User: The target is an EthD domain-containing protein from Periconia.

Target sequence: MSTSTAKPAVIITCLYPRVPEFSFNTDYYLSTHIPLAKELWGPLGMGRVSVAEVTGSPDYAYKITIEFKDLESWETALEDESTRRLGDDGKNFTNSKPVFIAGNVIG

Starting binder sequence: QLSPEEEFEEVFEFLKEQYLRLKRRGGNPEDRREFRRYFYEFMFSYWSDFDDDEYEKFREEFRELFEDN

Modelled complex:
């Protein structure tokens, strides 16, 4: 069943590693950080965002799936001056530094 | 265990060296673009660790590093 939203060409996976004394304020993340990301990256091609608490992995605690229009849009978002603000906001909810994995959609 | 600053310096210098090697060997535009993307993905988590002077220093360094892209 098709959706009313255009299919993304790129999916970004954002992973938060489990670190010593790991902390992650999920209320802040969902109520403040994600809305900030939508504000800053939405105009640059970001679409749907899904946040998941990881199960069964000793290495990662949270997994975020971010749809982007295309790879060029993701690259533009990363290099945008406003993206410093999004990175800086990380200290308000976690002591972990995220890892990004970009993938072209092939199915 | 490396501190965030020590971890940053190790990876930053590695990435810079790898990009300069790619550039000297005439790497095609797609390879250079892919590397630039990885570099910015890495930097995302570290911008908050730098004051304004350090940030501007890295911005200038990036400008010089990627000027042919």
């Amino acid at each position: 069943m098709s959706t009313s939203t255009a299919k993304p060409a790129v999916i970004i996976t954002c992973l938060y590693p489990r670190v010593p004394e790991f902390s992650f304020n999920t209320d802040y993340y969902l109520s403040t950080h994600i809305p900030l990301a939508k504000e800053l990256w939405g105009p640059l091609g970001m679409g749907r965002v899904s946040v998941a608490e990881v199960t069964g992995s000793p290495d990662y605690a949270y997994k975020i799936t971010i749809e982007f229009k295309d790879l060029e849009s993701w690259e533009t978002a990363l290099e945008d001056e406003s993206t410093r603000r999004l990175g800086d906001d990380g200290k308000n909810f976690t002591n972990s530094k995220p890892v990004f994995i970009a993938g072209n959609v092939i199915g | 265990q490396l501190s965030p600053e020590e971890e940053f310096e190790e990876v930053f210098e590695f990435l810079k060296e790898q990009y300069l090697r790619l550039k000297r060997r005439g790497g095609n535009p797609e390879d250079r673009r892919e590397f630039r993307r990885y570099f910015y993905e890495f930097m995302f988590s570290y911008w908050s660790d730098f004051d304004d002077d350090e940030y501007e220093k890295f911005r200038e360094e990036f400008r010089e590093l990627f000027e042919d892209n």

Reply: All structures and binding changes here are computed, reflecting how a model rates each variant's interface, and none is measured.

User: The first trial puts R37V, E41A, Y46F and S48T into the binder's second helix. Arg37 packs on the target's Leu71 and Trp74 and salt-bridges Glu75. Glu41 hydrogen-bonds to Trp74 and lies against Leu78 and Phe100, while Tyr46 touches Lys97 and Ser48 touches Asp88. Gain, loss, or no real change in binding?

Reply: A large predicted loss, with no reliable binding arrangement. Valine and alanine probably cannot replace the reach and polar bonds of Arg37 and Glu41, though no single substitution is isolated.

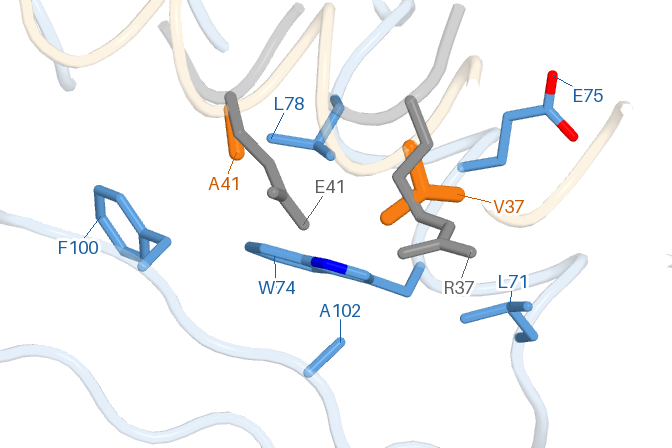
R37V and E41A near the target's Trp74, Glu75 and Phe100, with old side chains gray, new ones orange and target residues blue. In every panel, a dashed line is a polar contact in that particular model; the text counts only contacts that most of the models share.

User: Are R37K and Y46K, at the contacts with the target's Glu75 and Lys97, tolerated without loss of affinity?

Reply: No, predicted affinity falls sharply and the binder's placement is uncertain. Lysine keeps the charge at 37 but lacks arginine's flat guanidinium group, and Lys46 may repel the target's Lys97.

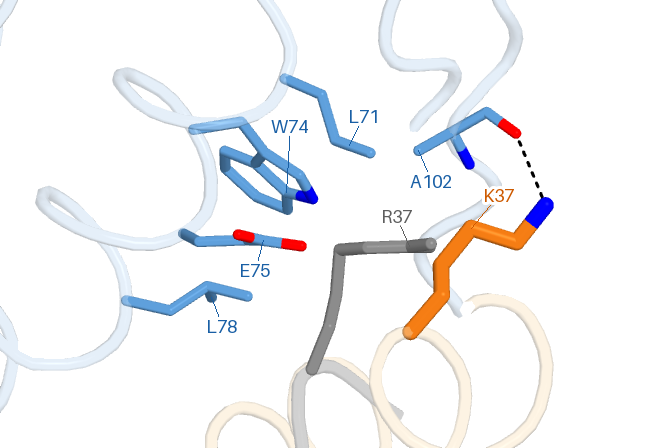
R37K beside the target's Leu71, Trp74 and Glu75.

User: Next come R36K, D49S, D51T and D52E. Arg36 packs against and salt-bridges the target's Glu79, and Asp49 pairs with Lys97. Asp51, in a loop, grazes Arg84, which Asp52 in the third helix salt-bridges. Do they bring stronger binding than the template, the best design so far?

Reply: No, modelled binding weakens. Lys36 and Glu52 keep the salt bridges and Ser49 hydrogen-bonds to the target's Lys97, but Thr51 makes no lasting contact. The binder's Phe50 loses its backbone hydrogen bond to Arg84, suggesting an unfavorable shift in the loop.

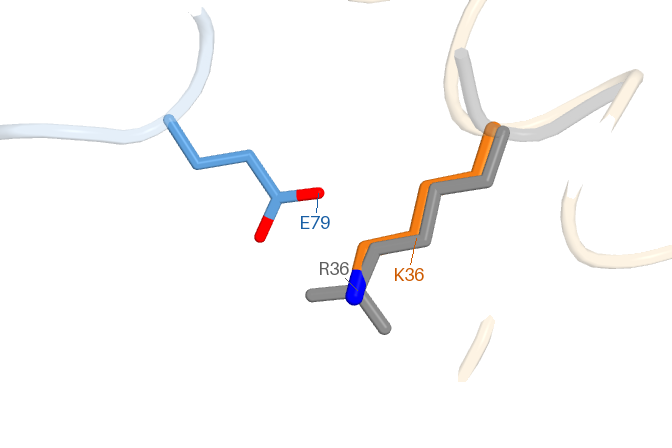
R36K beside the target's Glu79.

User: Consider E41R, F44L, S48F and F50M. Phe44 nestles among the target's Trp41, Thr83, Leu86, Gly87, Pro98 and Phe100, and the others contact Trp74, Asp88 and Arg84, respectively. Does recognition of the target improve?

Reply: No, predicted recognition is far worse, with no convincing complex. Leucine may underfill the hydrophobic site, while position 41 reverses charge and 48 gains considerable bulk.

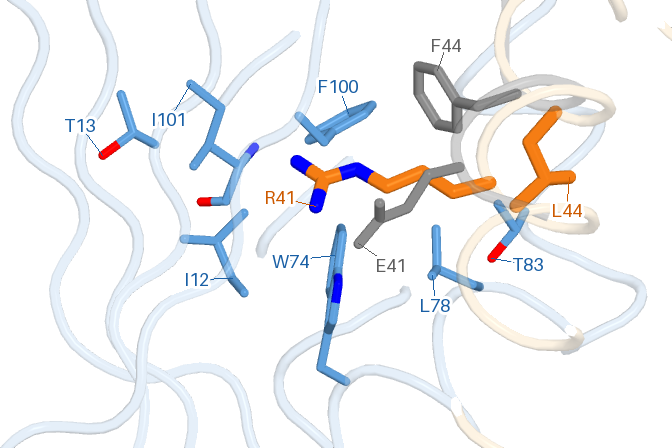
F44L and E41R overlaid on the template's pose, near the target's Trp74, Thr83 and Phe100.

User: Say we introduce R33K, R37A, Y40D and Y55F. Arg33 salt-bridges the target's Glu72 and Glu75, Arg37 shares Glu75, Tyr40 lies on Leu78 and Glu79, and Tyr55, in the third helix, rests on Arg84. Gain, loss or no change?

Reply: A heavy computed loss, leaving the pose unresolved. Removing a positive charge and adding a negative one probably suits this acidic target helix poorly.

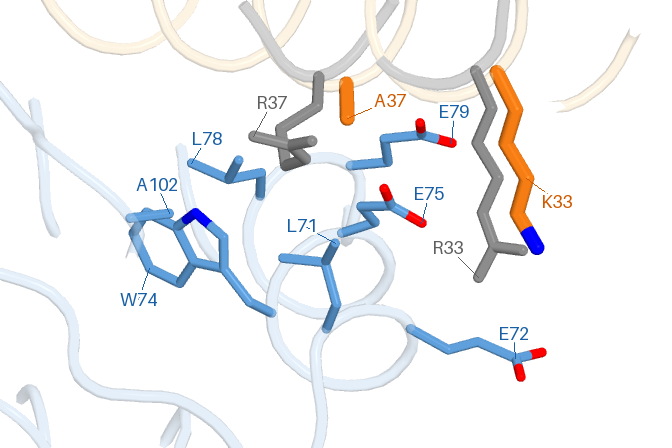
R37A and R33K overlaid on the template's pose, near the target's Glu72, Trp74 and Glu75.

User: Arg36 pairs with the target's Glu79, and Trp47, late in the second helix, packs on Arg84. Are R36K and W47S tolerated?

Reply: Yes, and predicted affinity even improves, so both carry forward in the new template. Lys36 preserves the packing and salt bridge. Ser47 makes a backbone hydrogen bond to the target's Arg84 and packs on Gly87 and Asp88, while the binder's Ser48 now reaches Lys91. A small residue may let the helices sit closer, although the two substitutions are not separated.

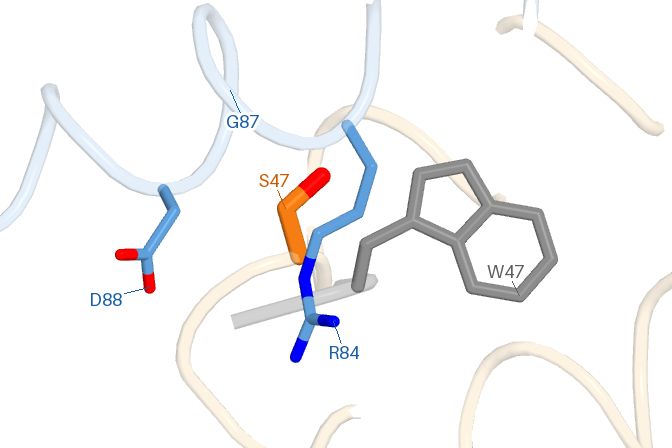
W47S beside the target's Arg84, Gly87 and Asp88.

User: Do R33L, Y40F, F50D and Y55F strengthen binding? Arg33 pairs with the target's Glu75, Tyr40 covers Leu78 and Glu79, and Phe50 and Tyr55 both contact Arg84.

Reply: No, binding is expected to weaken greatly, and no dependable pose emerges. Leucine cannot form the salt bridge, and aspartate at 50 removes a ring that may support the binder's loop.

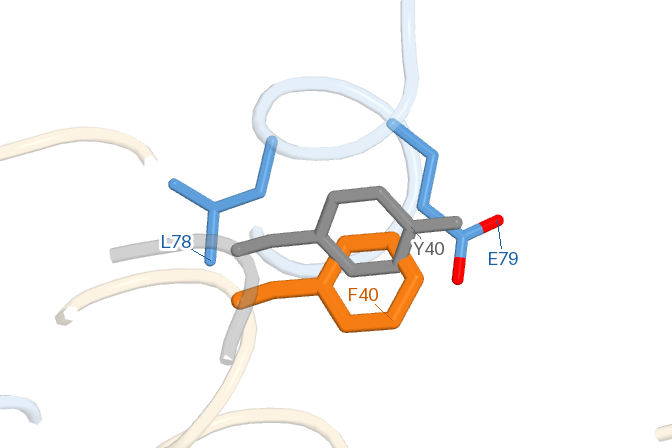
Y40F beside the target's Leu78 and Glu79.

User: What about N28S, F39A, S45A and D49S? Asn28, in a loop, and Phe39, in the second helix, have no stable target contacts. Ser45 hydrogen-bonds with the target's Lys97 and Pro98, and Asp49 salt-bridges Lys97. Is recognition better?

Reply: Yes, predicted recognition improves, and all four join the template. Ala45 packs on the target's Pro98, Ser49 only brushes Lys97, and Ser28 and Ala39 stay off the interface. The binder's Lys36 and Tyr40 lose their packing on Glu79 and Leu78, respectively. The contacts do not explain the gain, though alanine's preference for helices may contribute.

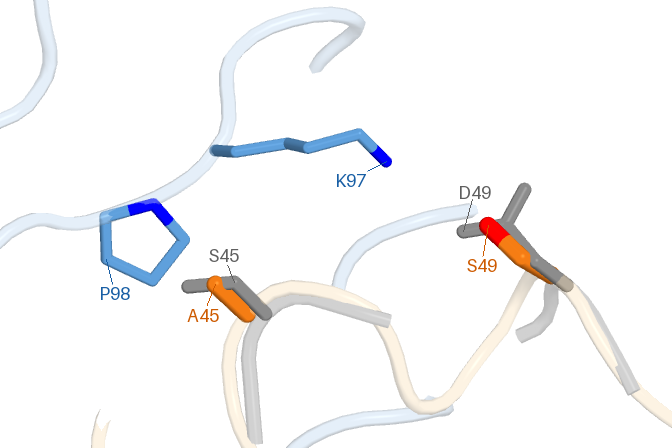
S45A and D49S beside the target's Lys97 and Pro98.

User: Suppose we make Y40Q, E41K, S48A and D51P. The old residues meet the target's Glu79, Trp74, the Asp88 and Lys91 pair, and, faintly, Arg84. Gain, loss or neither?

Reply: A large predicted loss, without a trustworthy pose. Lysine may disrupt the hydrogen bond to the target's Trp74, and proline could distort the binder's loop.

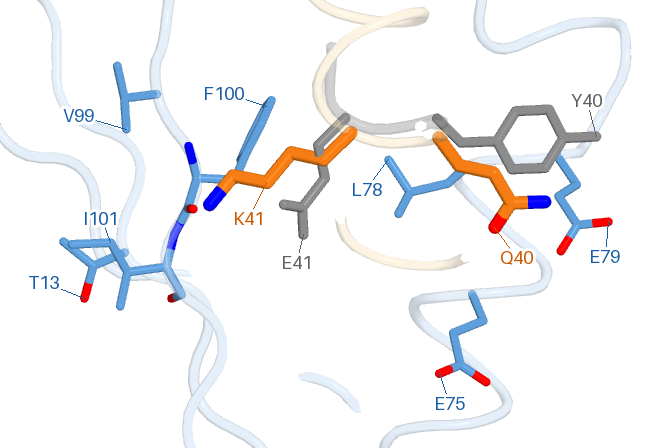
E41K and Y40Q overlaid on the template's pose, near the target's Leu78, Glu79 and Phe100.

User: Are R33N, S48N, F50A and D51R tolerated? Arg33 salt-bridges the target's Glu75, Ser48 sits against Asp88 and Lys91, and the two loop residues adjoin Arg84.

Reply: No, computed affinity drops steeply. Asn33 offers the target's Glu75 only a hydrogen bond, while the other three positions keep their contacts. The binder's Ser47 trades packing on Asp88 for hydrogen bonds to the target backbone. The missing salt bridge and a new positive charge near Arg84 are plausible causes.

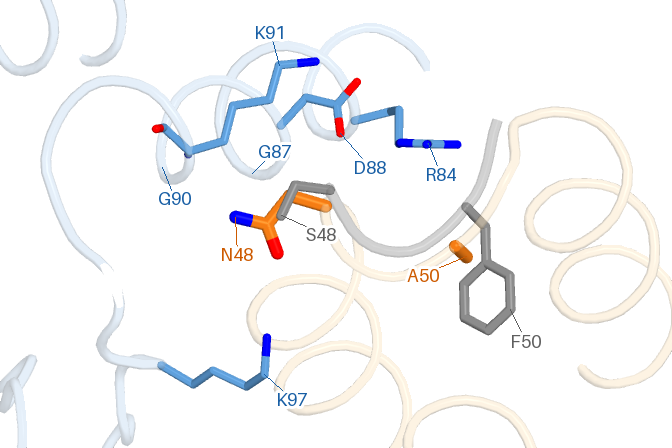
S48N and F50A near the target's Arg84, Asp88 and Lys91.

User: Tyr19, in the first helix, has no regular target contact, and Ser48 packs on the target's Asp88 and Lys91. Do Y19F and S48A bind more strongly than the template?

Reply: No; predicted binding roughly matches the template, which stays. Phe19 remains off the interface and Ala48 keeps both contacts, though the binder's Ser47 stops packing on Asp88. The hydroxyl at 48 appears dispensable.

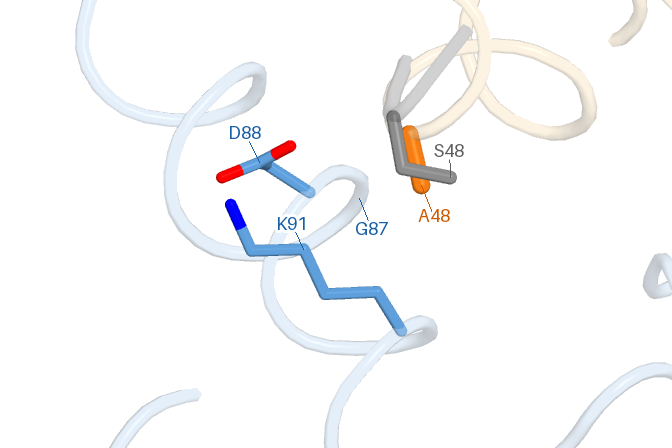
S48A beside the target's Gly87, Asp88 and Lys91.

User: Do R37E, E41D, S47N and F50V improve recognition? Arg37 and Glu41 both meet the target's Trp74, and Ser47 and Phe50 bond to Arg84 through their backbones.

Reply: No, modelled recognition worsens greatly, and the docking is unsettled. Glu37 would face a like charge in the target's Glu75, and Asp41 may be too short to reach Trp74.

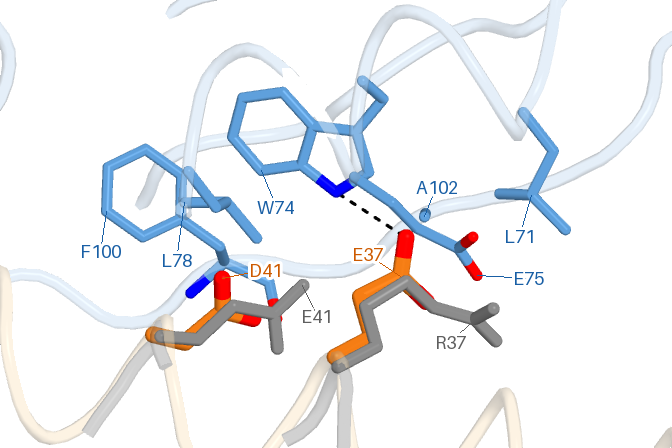
R37E and E41D near the target's Trp74, Glu75 and Phe100.

User: Say we engineer in Y40F and D51E, where Tyr40 rests on the target's Glu79 and Asp51 skims Arg84. Gain, loss or no real change?

Reply: No real change is predicted, so the template stands. Phe40 and Glu51 reproduce those contacts. The tyrosine hydroxyl seems unnecessary, which suggests that the earlier loss involving Y40F came from its companions.

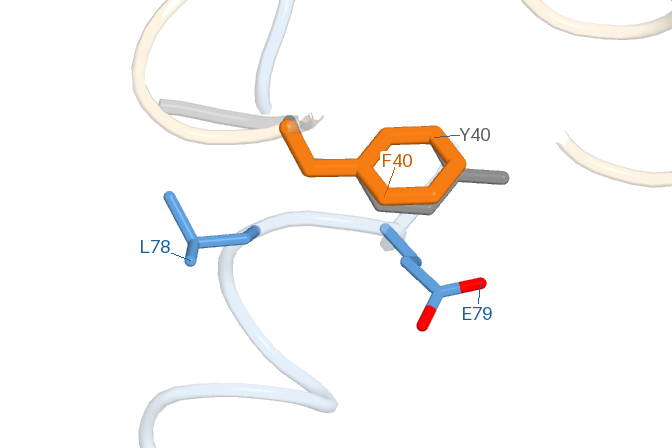
Y40F next to the target's Leu78 and Glu79.

User: Can the binder tolerate R33I, R37W, F44H and S47E? The arginines pair with the target's Glu75, Phe44 fills the site by Leu86 and Phe100, and Ser47 lies against Gly87 and Asp88.

Reply: No, much of the predicted affinity is lost, with no credible pose. Neither salt bridge to the target's Glu75 can form, histidine brings polarity into a hydrophobic site, and Glu47 may repel Asp88.

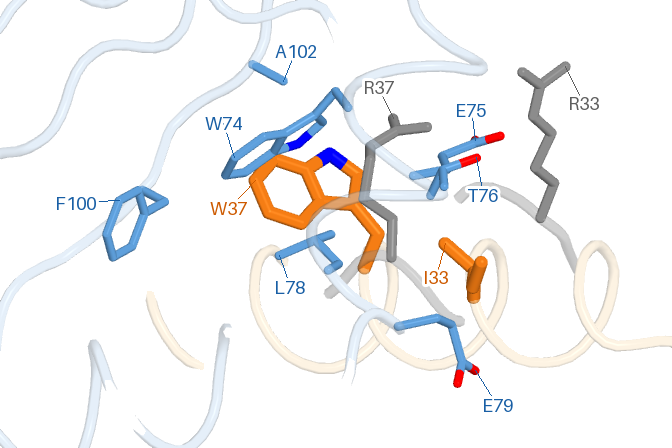
R37W and R33I near the target's Trp74, Glu75 and Glu79.

User: Do R33Q, Y40L, A45D and D52S tighten binding? The present residues contact the target's Glu75, Glu79, Pro98 and Arg84, in that order.

Reply: No, computed binding is far weaker and the arrangement is in doubt. Neutral residues at 33 and 52 give up salt bridges at both ends of the interface, and Asp45 probably fits poorly against the target's nonpolar Pro98.

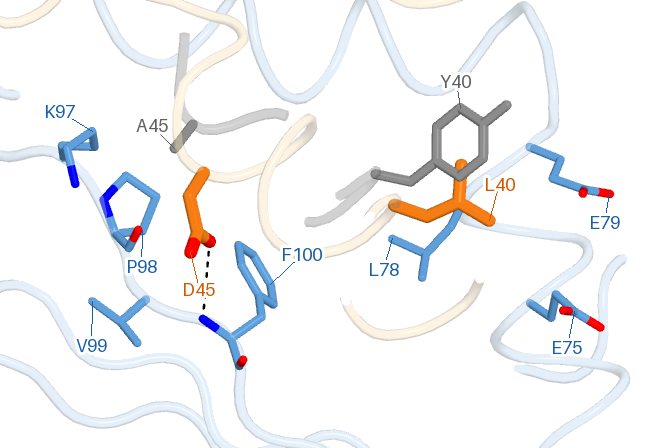
Y40L and A45D near the target's Leu78, Glu79 and Pro98.

User: Take R33A, Y40E, E41L and R59I. The first three positions meet the target's Glu75, Glu79 and Trp74, and Arg59, in the third helix, hydrogen-bonds to the backbone of Glu79. Does recognition improve?

Reply: No, predicted recognition declines sharply, with no well-defined complex. Alanine, leucine and isoleucine side chains cannot make those polar bonds, and Glu40 likely repels the target's Glu79.

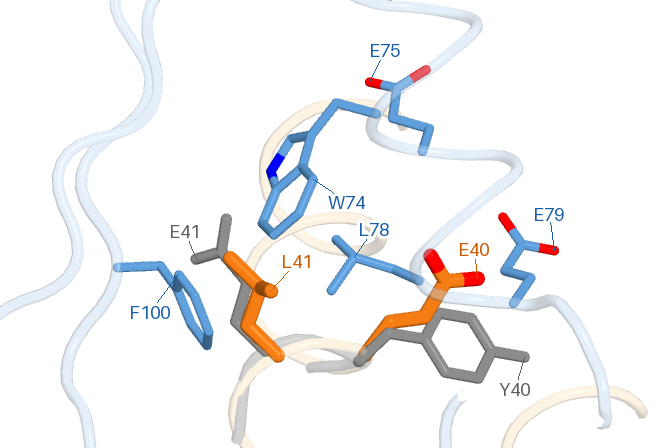
E41L and Y40E overlaid on the template's pose, near the target's Trp74, Leu78 and Glu79.

User: Suppose we add K36L, R37K, A45V and Y55R. Lys36 and Arg37 salt-bridge the target's Glu79 and Glu75, Ala45 touches Pro98, and Tyr55 touches Arg84. Gain, loss or no change?

Reply: A large modelled loss, and the binder has no clear placement. Leu36 forfeits a salt bridge, branched Val45 may crowd the target's Pro98, and Arg55 puts a like charge by Arg84. R37K again accompanies a loss, but never appears alone.

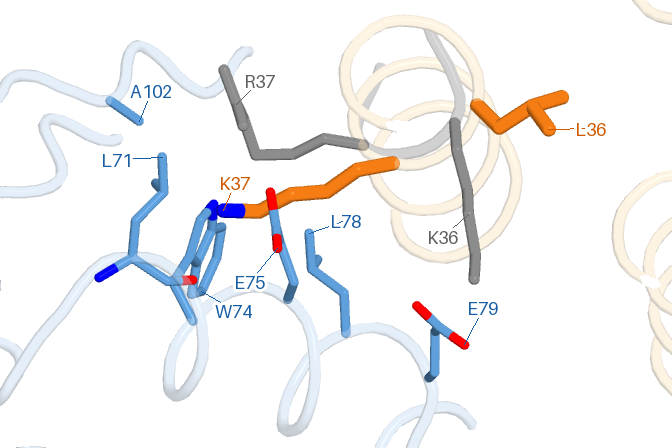
R37K and K36L overlaid on the template's pose, near the target's Trp74, Glu75 and Glu79.

User: Asp31, early in the second helix, makes no consistent target contact, while Ser47 meets the target's Arg84, Gly87 and Asp88. Are D31A and S47Q tolerated?

Reply: No, predicted affinity is lower. Ala31 stays clear of the target, and Gln47 packs on all three residues and hydrogen-bonds to Arg84's backbone. The binder's Ser48 and Ser49 gain bonds to Lys97, but Phe44 leaves Pro98, Ser48 leaves Asp88, and Phe50 loses its bond to Arg84. The longer side chain probably displaces its neighbors.

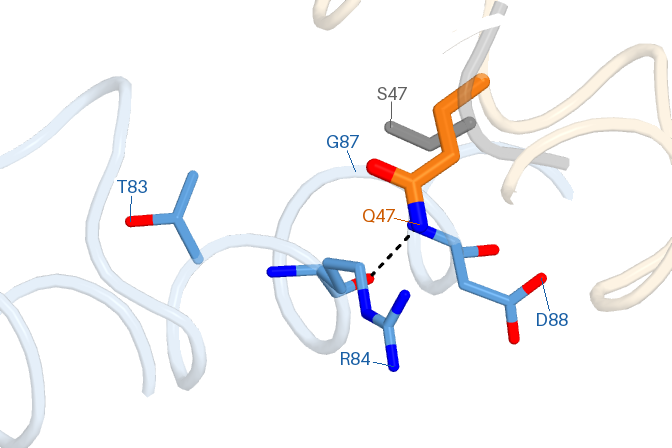
S47Q beside the target's Arg84, Gly87 and Asp88.

User: Do E41Y, F44L, F50Y and D52R give stronger binding? Glu41 bonds to the target's Trp74, Phe44 occupies the hydrophobic site, and Phe50 and Asp52 both bond to Arg84.

Reply: No, binding is predicted to be much weaker. Tyr41 and Tyr50 preserve their positions' contacts. Leu44 keeps the target's Thr83, Gly87 and Phe100 but misses Trp41, Leu86 and Pro98. Arg52 touches Arg84 without a salt bridge, and the binder's Arg37 slips from Trp74 to Leu78. An underfilled site and charge repulsion are the likeliest reasons.

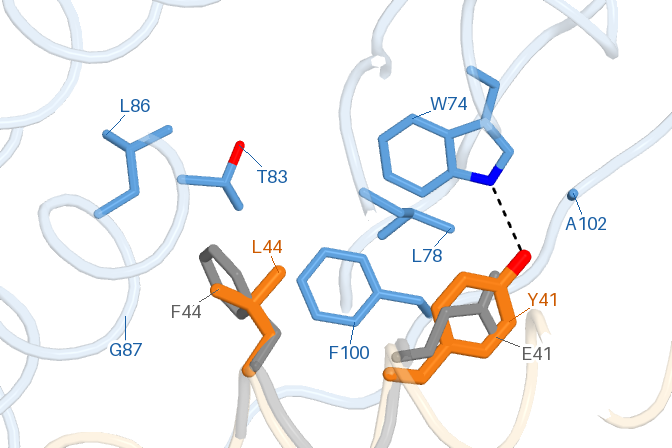
F44L and E41Y near the target's Trp74, Leu86 and Phe100.

User: Which design is best overall?

Reply: The template carrying N28S, R36K, F39A, S45A, W47S and D49S. It is predicted to bind better than the start, with a confidently modelled interface.

Final sequence: QLSPEEEFEEVFEFLKEQYLRLKRRGGSPEDRREFKRYAYEFMFAYSSSFDDDEYEKFREEFRELFEDN

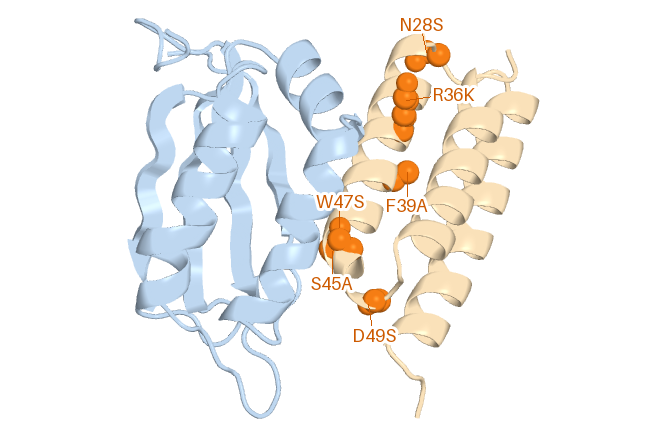
The final complex, with the target pale blue, the binder pale orange and side chains that differ from the start as orange spheres.

User: What does this target want from a binder?

Reply: The predictions favor a helix with Phe44 filling the hydrophobic site around the target's Trp41, Leu86, Pro98 and Phe100, and Glu41 hydrogen-bonding to Trp74. They favor positive residues facing the target's Glu75 and Glu79: arginine at 33 and 37, and lysine or arginine at 36. Position 40 accepts tyrosine or phenylalanine.

Further along, small residues fare best: alanine at 45, serine at 47, and serine or alanine at 48. The target's Arg84 is best met by the binder's Asp52, Tyr55 and the backbones of 47 and 50.

The predictions disfavor acidic residues facing the target's glutamates, positive ones near Arg84, a smaller or more polar residue at 44, and bulk at 45, 47 or 48. Every trial changes several positions at once, so each of these preferences is an inference.